User: Which surface of the SMI1/KNR4 domain protein from Propionibacterium acidifaciens does this nanobody cover?

Target: MEWLNELVKIVPPSNAHNISNGSTQDDSGEFPESYTTLVNTYGPGYFDDFLYLLSLNNENKYLDARFQTRAQRDALHTVNASGERLPDRIESIDDLLVWAMTDNGDVCYWMPSGTGGCVVIMDSRAPEWCFYDMGVTEFMYRLLRKDIIVPIFPPDFPSTIHTFSRL

Starting nanobody: QVQLVETGGGLVQAGGSLRLSCATSGFIRMILYMGWYRQAPGKERELVASIINGVYINYADSVKGRFTISRDNAKNTISLEMNSLKPDDTAVYYCNIILMANPDKDNWGQGTQVTVSS

Backbone model:
């Protein structure tokens, strides 16, 4: 099933012909195709006015997926070094990739595993961790359809009518 | 424009506690920086506590172990819990927020007075 085609049907990309902050070239190949195809289609912006899709090579480094990946890994290393336990499923902090963040400060990771991986959601305020064994685009589709529930997210997200909007 | 208003200041005896809150008058999106500063009469404004990018928490040495910065469960509220207060903590306290989308613009409150009597 092509999850991107299904997602576009329920939340069309912005009608902007200019993707000035939407360069998604992943020279390293670290990011999964399910993320790179998503951000190539939508560019950076908000799903349902809450979940912000980060881009690669963003002019604003704080909205850049690579910058946030480094910052969040450093934070997790600090927490782990201070004695706080990470979930056993987190095999290596340095393999985690950040692809989105929310207005509440939640962090959306990709955790590779073999040829696949999973989406990992962390609530940074009182860290709870949720794991979803699916690609990024499948996760976004199922999340907006309410086929999966992320208990960390507020009950009014996703909205009834879906939107994608730039900052 | 985001406007910030500090509350929770007042007069307290040494050893006491206060909770400062920073209310916003606008929709707050992804916060890059939130900080509490203080300024005693005749002194420069000094950093008390900050959270950078949601993850990097810093405290001034003089308040470590006594003060806690946090974002409240309500998205529009940023707090400073102050315990074991000392007369030297007497100052006007200001909150400061920088949003990820506009990292070059500081947003400051008007300040709230904290007075700690001996």
């Amino acid at each position: 099933m092509e999850w991107l085609n299904e997602l576009v049907k329920i939340v069309p990309p912005s009608n902007a012909h200019n993707i000035s902050n939407g360069s998604t070239q992943d020279d390293s190949g670290e990011f999964p195709e399910s993320y790179t195809t998503l951000v190539n289609t939508y560019g950076p912006g908000y799903f349902d006015d809450f979940l912000y899709l980060l881009s690669l090579n963003n002019e604003n480094k704080y909205l850049d997926a690579r910058f946030q990946t480094r910052a969040q890994r450093d934070a997790l290393h600090t927490v782990n070094a201070s004695g706080e336990r990470l979930p056993d499923r987190i095999e290596s902090i340095d393999d985690l990739l950040v692809w989105a963040m929310t207005d509440n400060g939640d962090v959306c990771y990709w955790m590779p595993s073999g040829t696949g991986g999973c989406v990992v959601i962390m609530d940074s305020r009182a860290p709870e961790w949720c794991f979803y064994d699916m690609g990024v685009t499948e996760f976004m589709y199922r999340l907006l359809r309410k086929d999966i529930i992320v208990p960390i997210f507020p009950p009014d997200f996703p909205s009834t009518i879906h939107t994608f909007s730039r900052l | 424009q985001v406007q910030l208003v500090e509350t929770g200041g007042g007069l307290v005896q040494a050893g006491g506690s206060l909770r400062l809150s920073c209310a916003t008058s606008g929709f707050i999106r992804m916060i890059l920086y939130m900080g509490w500063y203080r300024q005693a009469p005749g002194k420069e404004r000094e950093l008390v506590a900050s959270i950078i990018n949601g993850v990097y928490i810093n405290y001034a040495d003089s308040v470590k172990g006594r003060f806690t910065i946090s974002r409240d469960n309500a998205k529009n509220t940023i707090s400073l819990e102050m315990n074991s207060l000392k007369p030297d903590d007497t100052a006007v306290y200001y909150c400061n927020i920088i949003l990820m989308a506009n990292p070059d613009k500081d947003n400051w409150g008007q300040g709230t007075q904290v007075t700690v009597s001996s």

Advisor: It covers a patch of helix, strand and loop, where the target's Tyr46, Tyr52 and Tyr62 lie alongside acidic Asp49 and Asp103 and a helical stretch around Ala75. All structures and binding effects here are model predictions, not experimental findings. Numbering runs sequentially along each chain, without an antibody numbering scheme.

User: Is the nanobody's Met100→Arg mutant predicted to improve on the starting design?

Advisor: No, it is a large step backward. In CDR3, Met100 lies against the target's Tyr62 and Met101, while its backbone hydrogen-bonds to Asn60. The mutant cannot be placed reliably on the target, so its contacts are unknown. A charged tip probably suits this largely nonpolar spot poorly.

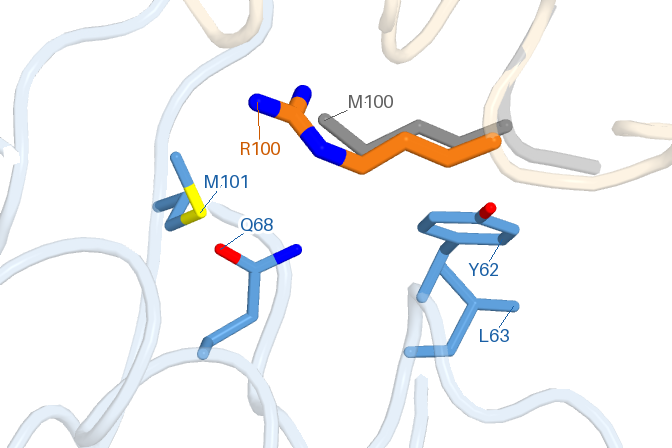
Met100→Arg near the target's Tyr62 and Met101, with the old side chain gray, the new one orange and target residues blue. In every panel, a dashed line is a polar contact in that particular model; the text follows the consensus of the predictions, so the two can differ.

User: If Leu32→Arg were made in CDR1, would binding suffer?

Advisor: Yes, predicted binding suffers badly. Leu32 rests on the target's Tyr62, and with arginine no dependable binding arrangement emerges. Arginine can stack on aromatic rings, but its length and charge may make it a poor substitute here.

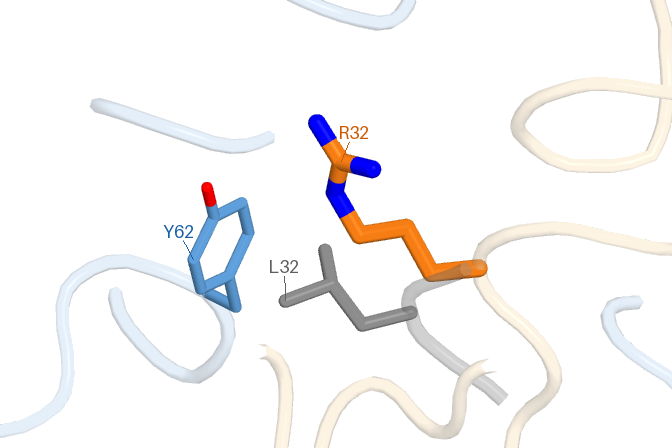
Leu32→Arg beside the target's Tyr62.

User: Does Leu32→Ile leave binding unchanged?

Advisor: No, predicted binding falls sharply, and the complex is again uncertain. Isoleucine is as hydrophobic as leucine but branches closer to the backbone. Taken with the arginine result, this suggests that the fit against the target's Tyr62, or the loop's own conformation, depends on leucine's shape.

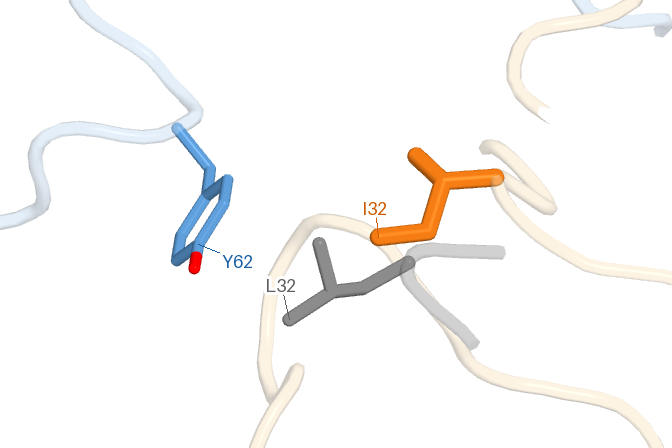
Leu32→Ile beside the target's Tyr62.

User: How do Tyr56→Asn/Met100→Thr/Ala101→Asn affect the favorability of binding?

Advisor: It drops steeply in the prediction. In CDR2, Tyr56 hydrogen-bonds to the backbone of the target's Ala71 and leans on Asp74. In CDR3, Met100 meets the target's Tyr62 and Met101, and Ala101 touches Leu167. Polar replacements could weaken that packing, but the mutant has no trustworthy placement, and no single change can be blamed.

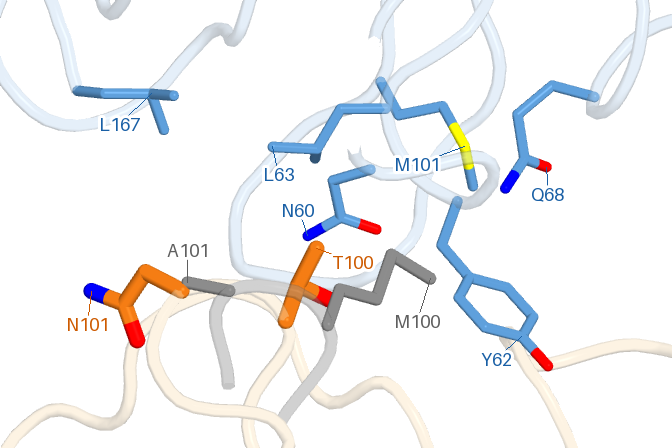
Met100→Thr/Ala101→Asn near the target's Tyr62, Met101 and Leu167.

User: Is the nanobody a worse binder after Met30→Tyr?

Advisor: Yes, it is predicted to bind far worse. Met30 in CDR1 nestles against the target's Tyr52, whereas the mutant finds no convincing fit. A rigid ring may be unable to occupy the space that flexible methionine bends into.

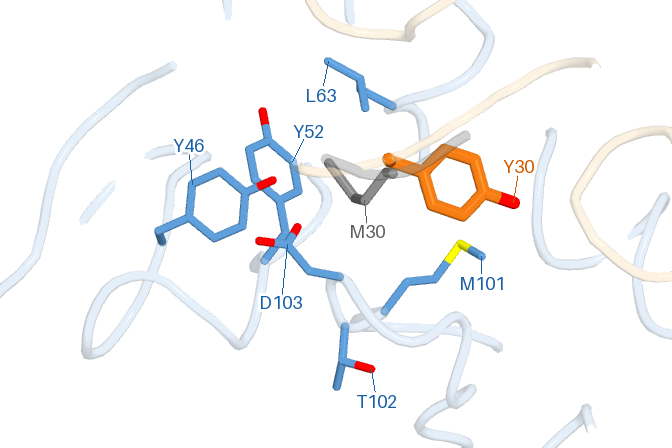
Met30→Tyr, laid onto the earlier design's pose, near the target's Tyr46, Tyr52 and Met101.

User: Is Phe27→Glu/Arg29→Ile/Val55→Ala predicted to be an improvement?

Advisor: No, it is a major setback, with no reliable model of the complex. Arg29 in CDR1 lies on the target's Tyr46, hydrogen-bonds to the Asp49 backbone and forms salt bridges with Asp49 and Asp103. Phe27 has no steady contact, and Val55 in CDR2 touches the target's Ala75. Removing a positive charge and adding a negative one near the aspartates plausibly hurts, though the changes are not separated.

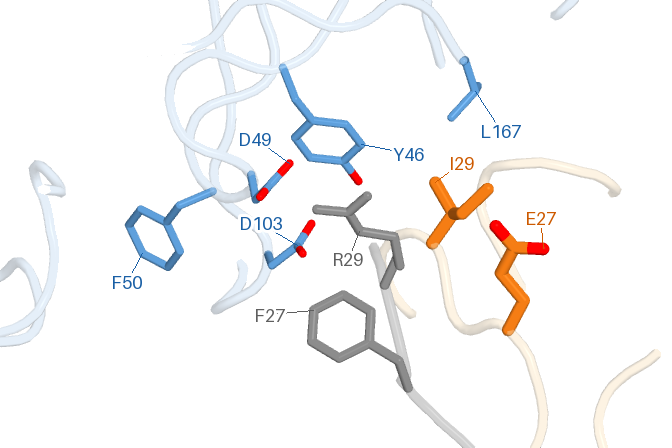
Arg29→Ile/Phe27→Glu near the target's Tyr46, Asp49 and Asp103.

User: Would binding suffer with Ala101→Met?

Advisor: No, predicted binding improves, and this mutant becomes the current lead. The nanobody's Ala101 reaches only the target's Leu167. Methionine keeps that contact and extends to Tyr52 and Leu63, apparently filling hydrophobic space that alanine leaves empty.

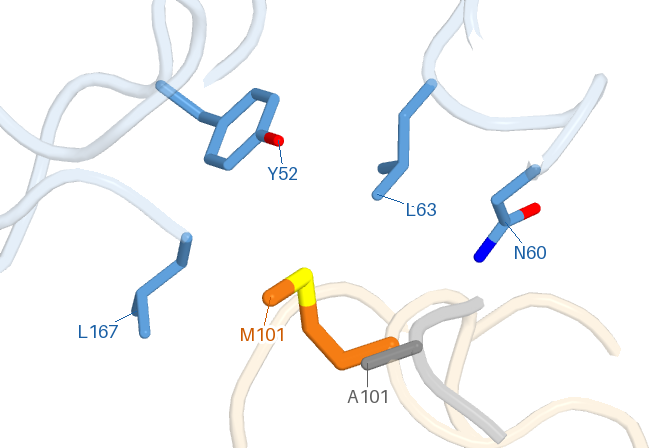
Ala101→Met among the target's Tyr52, Leu63 and Leu167.

User: Does Val55→His leave the current lead's binding unchanged?

Advisor: Yes, predicted binding is about the same, so valine stays. Histidine keeps the contact with the target's Ala75 and adds a hydrogen bond to Gln72. That bond may only repay the cost of taking polar groups out of water.

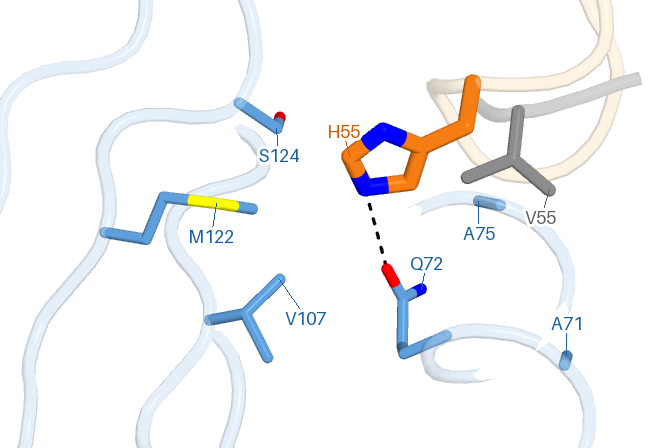
Val55→His near the target's Gln72 and Ala75.

User: What do Tyr56→Asp/Met101→Ala/Pro103→Ala do to the favorability of binding?

Advisor: It is computed to fall a long way. Returning the nanobody's position 101 to alanine gives up the target's Tyr52 and Leu63, leaving Leu167. Tyr56 only grazes the target's Ala71 and Asp74 in the current lead, and aspartate makes no lasting contact. Ala103 still meets the target's Tyr62, as proline does, while framework Asn73 loses its contact with the target's Arg125. Undoing the methionine gain probably contributes, but the other changes may share the cost.

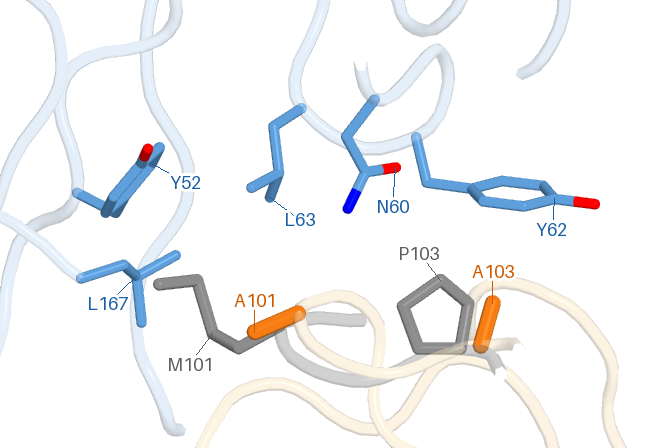
Met101→Ala/Pro103→Ala near the target's Tyr52, Tyr62, Leu63 and Leu167.

User: Does Phe27→Lys make a worse binder than the current lead?

Advisor: No, it is predicted to bind better and takes over as the current lead. Phe27, which by now rests against the target's Asp103, gives way to a lysine that forms salt bridges with Asp49 and Asp103 and hydrogen-bonds to the Asp49 backbone. Elsewhere, the nanobody's Met101 gains the target's Tyr46, while Asn53 in CDR2 loses its hydrogen bond to the target's Gln68. Matching the acidic patch with more positive charge likely explains the gain.

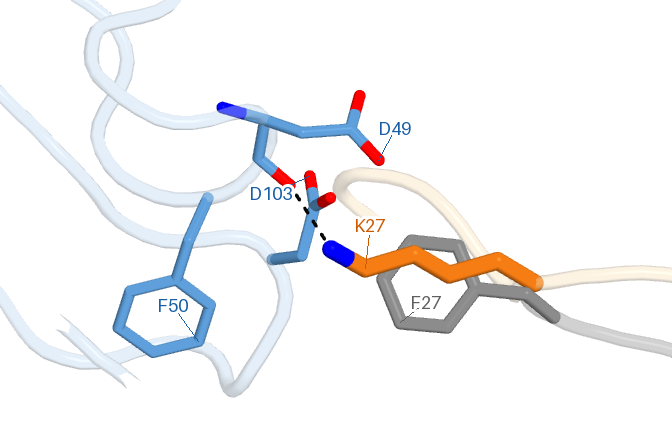
Phe27→Lys beside the target's Asp49 and Asp103.

User: Is Gly54→Val in CDR2 predicted to improve on the current lead?

Advisor: No, the two are roughly equal, and glycine stays. Glycine just brushes the target's Ser124, while valine sits firmly against it. That added contact with a small polar residue seems to be worth little alone.

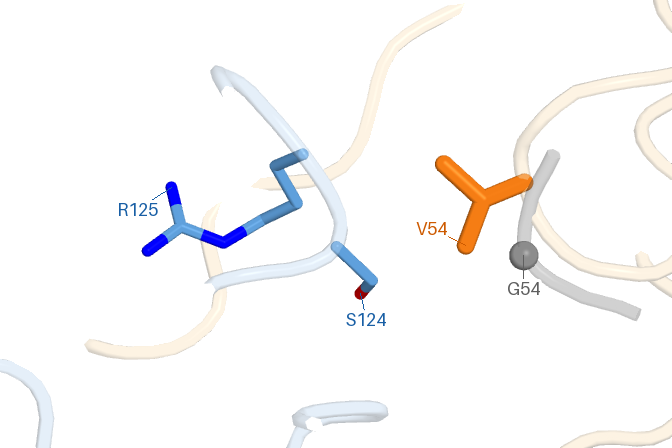
Gly54→Val near the target's Ser124 and Arg125.

User: If Lys27→Phe/Tyr56→Asn/Met100→Leu were made, would binding suffer?

Advisor: Yes, predicted binding suffers greatly, and the mutant's position on the target is unresolved. Phenylalanine cannot make Lys27's salt bridges to the target's Asp49 and Asp103. Tyr56, which now touches the target's Ala75 and hydrogen-bonds to its backbone, is shortened, and branched leucine may fit the target's Tyr62 and Met101 less well than methionine. Earlier designs dock with Phe27, so that reversal alone is unlikely to explain everything.

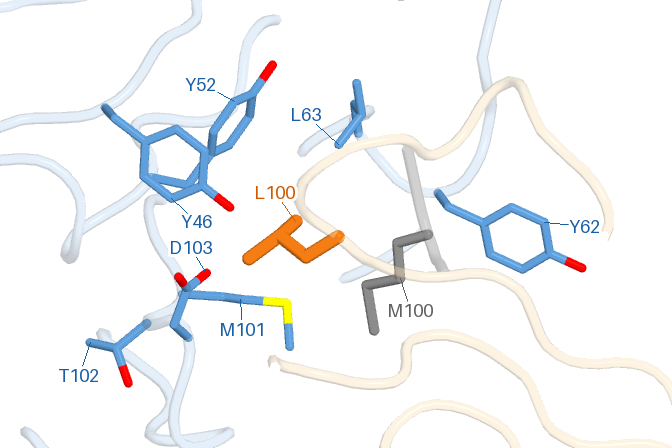
Met100→Leu near the target's Tyr62 and Met101.

User: Does Val55→Leu leave binding unchanged?

Advisor: Yes, it is essentially unchanged in the prediction, and the current lead stands. Leucine keeps the target's Ala75 and also reaches Met122 and Ser124, but the nanobody's Met101 loses touch with the target's Tyr46. The gain and loss may cancel.

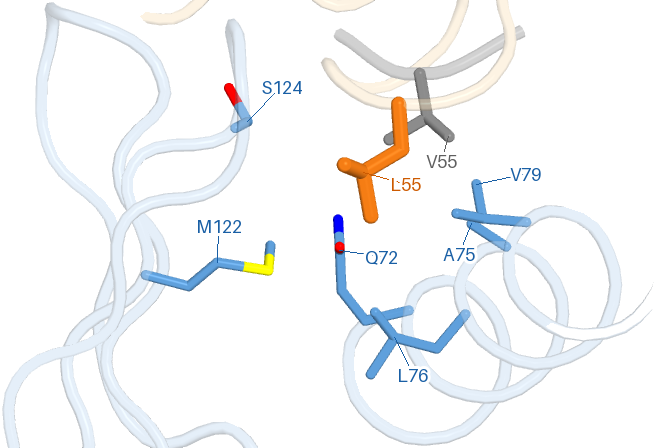
Val55→Leu near the target's Ala75, Met122 and Ser124.

User: How is the favorability of binding affected by Tyr33→Val/Gly54→Val/Val55→Leu?

Advisor: It goes up in the prediction, making this mutant the current lead. Val54 now lies against the target's Val107 as well as Ser124, and Leu55 reaches beyond Ala75 to Leu76, Met122 and Ser124. The nanobody's Asn53 regains its hydrogen bond to the target's Gln68 and bonds to Gln72 through its backbone, while Arg29 stops packing against the target's Asp103 but keeps the salt bridge.

Position 33 in CDR1 makes no steady target contact with either side chain. Since the two CDR2 changes are each neutral alone, they may cooperate, or Val33 may help the loops settle indirectly. These mutants cannot distinguish those explanations.

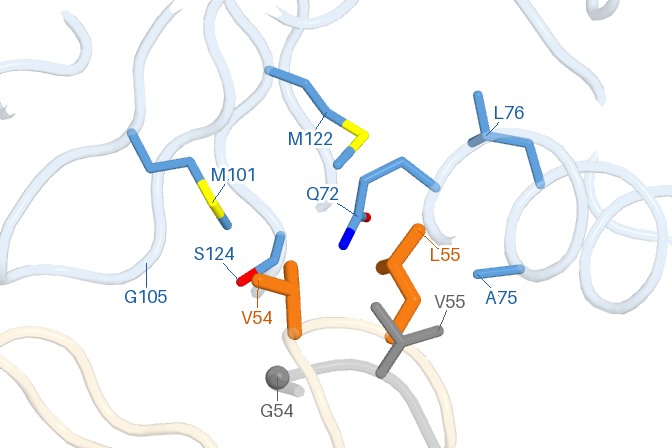
Val55→Leu/Gly54→Val near the target's Ala75, Leu76, Met122 and Ser124.

User: Is the nanobody a worse binder after Leu55→Glu?

Advisor: Yes, it is predicted to bind worse, so leucine stays. Glutamate keeps the target's Ala75 and Ser124 but loses Leu76 and Met122, and the nanobody's Val54 no longer meets the target's Val107. Neutral histidine is tolerated here in an earlier lead, so the difficulty is probably a negative charge among nonpolar side chains.

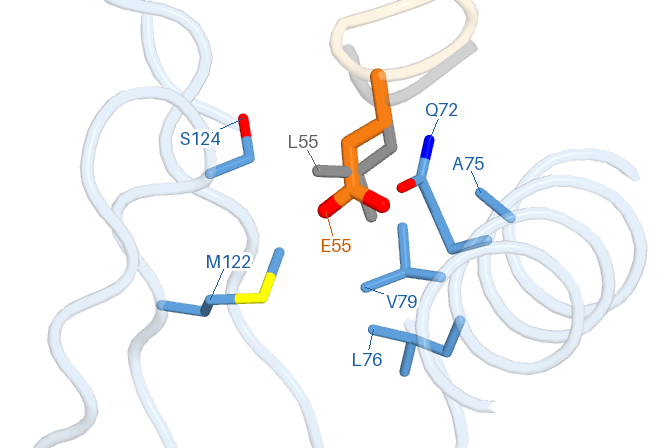
Leu55→Glu near the target's Ala75, Leu76 and Met122.

User: Which design comes out best overall?

Advisor: The one carrying Phe27→Lys/Tyr33→Val/Gly54→Val/Val55→Leu/Ala101→Met. It is predicted to bind far better than the starting nanobody, with a confidently modelled interface.

Final nanobody: QVQLVETGGGLVQAGGSLRLSCATSGKIRMILVMGWYRQAPGKERELVASIINVLYINYADSVKGRFTISRDNAKNTISLEMNSLKPDDTAVYYCNIILMMNPDKDNWGQGTQVTVSS

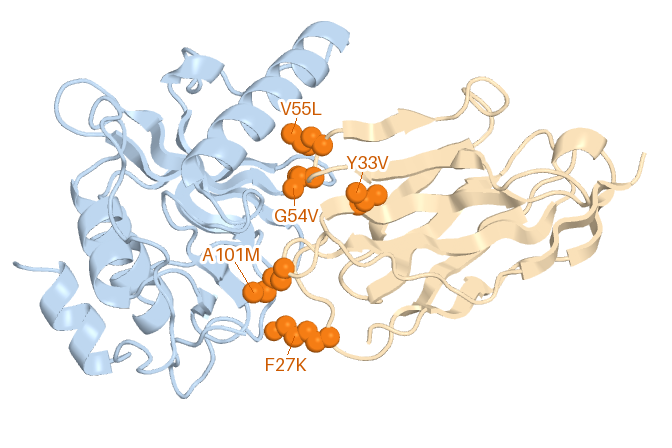
The whole final complex, with the target pale blue, the nanobody pale orange and side chains that differ from the start as orange spheres.

User: What does this target want from a binder?

Advisor: The predictions favor positive charge facing the target's Asp49 and Asp103, supplied by the nanobody's Lys27 and Arg29. Against the target's tyrosines, they favor well-fitted nonpolar side chains: Met30 on Tyr52, Leu32, Met100 and Pro103 on Tyr62, and a long, flexible Met101 reaching Tyr46, Tyr52, Leu63 and Leu167.

In CDR2, they favor Val54 and Leu55, in combination with Val33, covering the target's Ala75, Leu76, Val107 and Met122. Polar contacts complete the interface, from the nanobody's Asn53 to the target's Gln68 and Gln72, and from framework Arg71 and Asn73 to the backbone of the target's Asp103 and Asn104.

They disfavor arginine at nanobody positions 32 and 100, glutamate at 55, and shape changes such as isoleucine at 32 or tyrosine at 30. Replacing Arg29 or Tyr56 also looks risky, though both are changed only alongside other residues.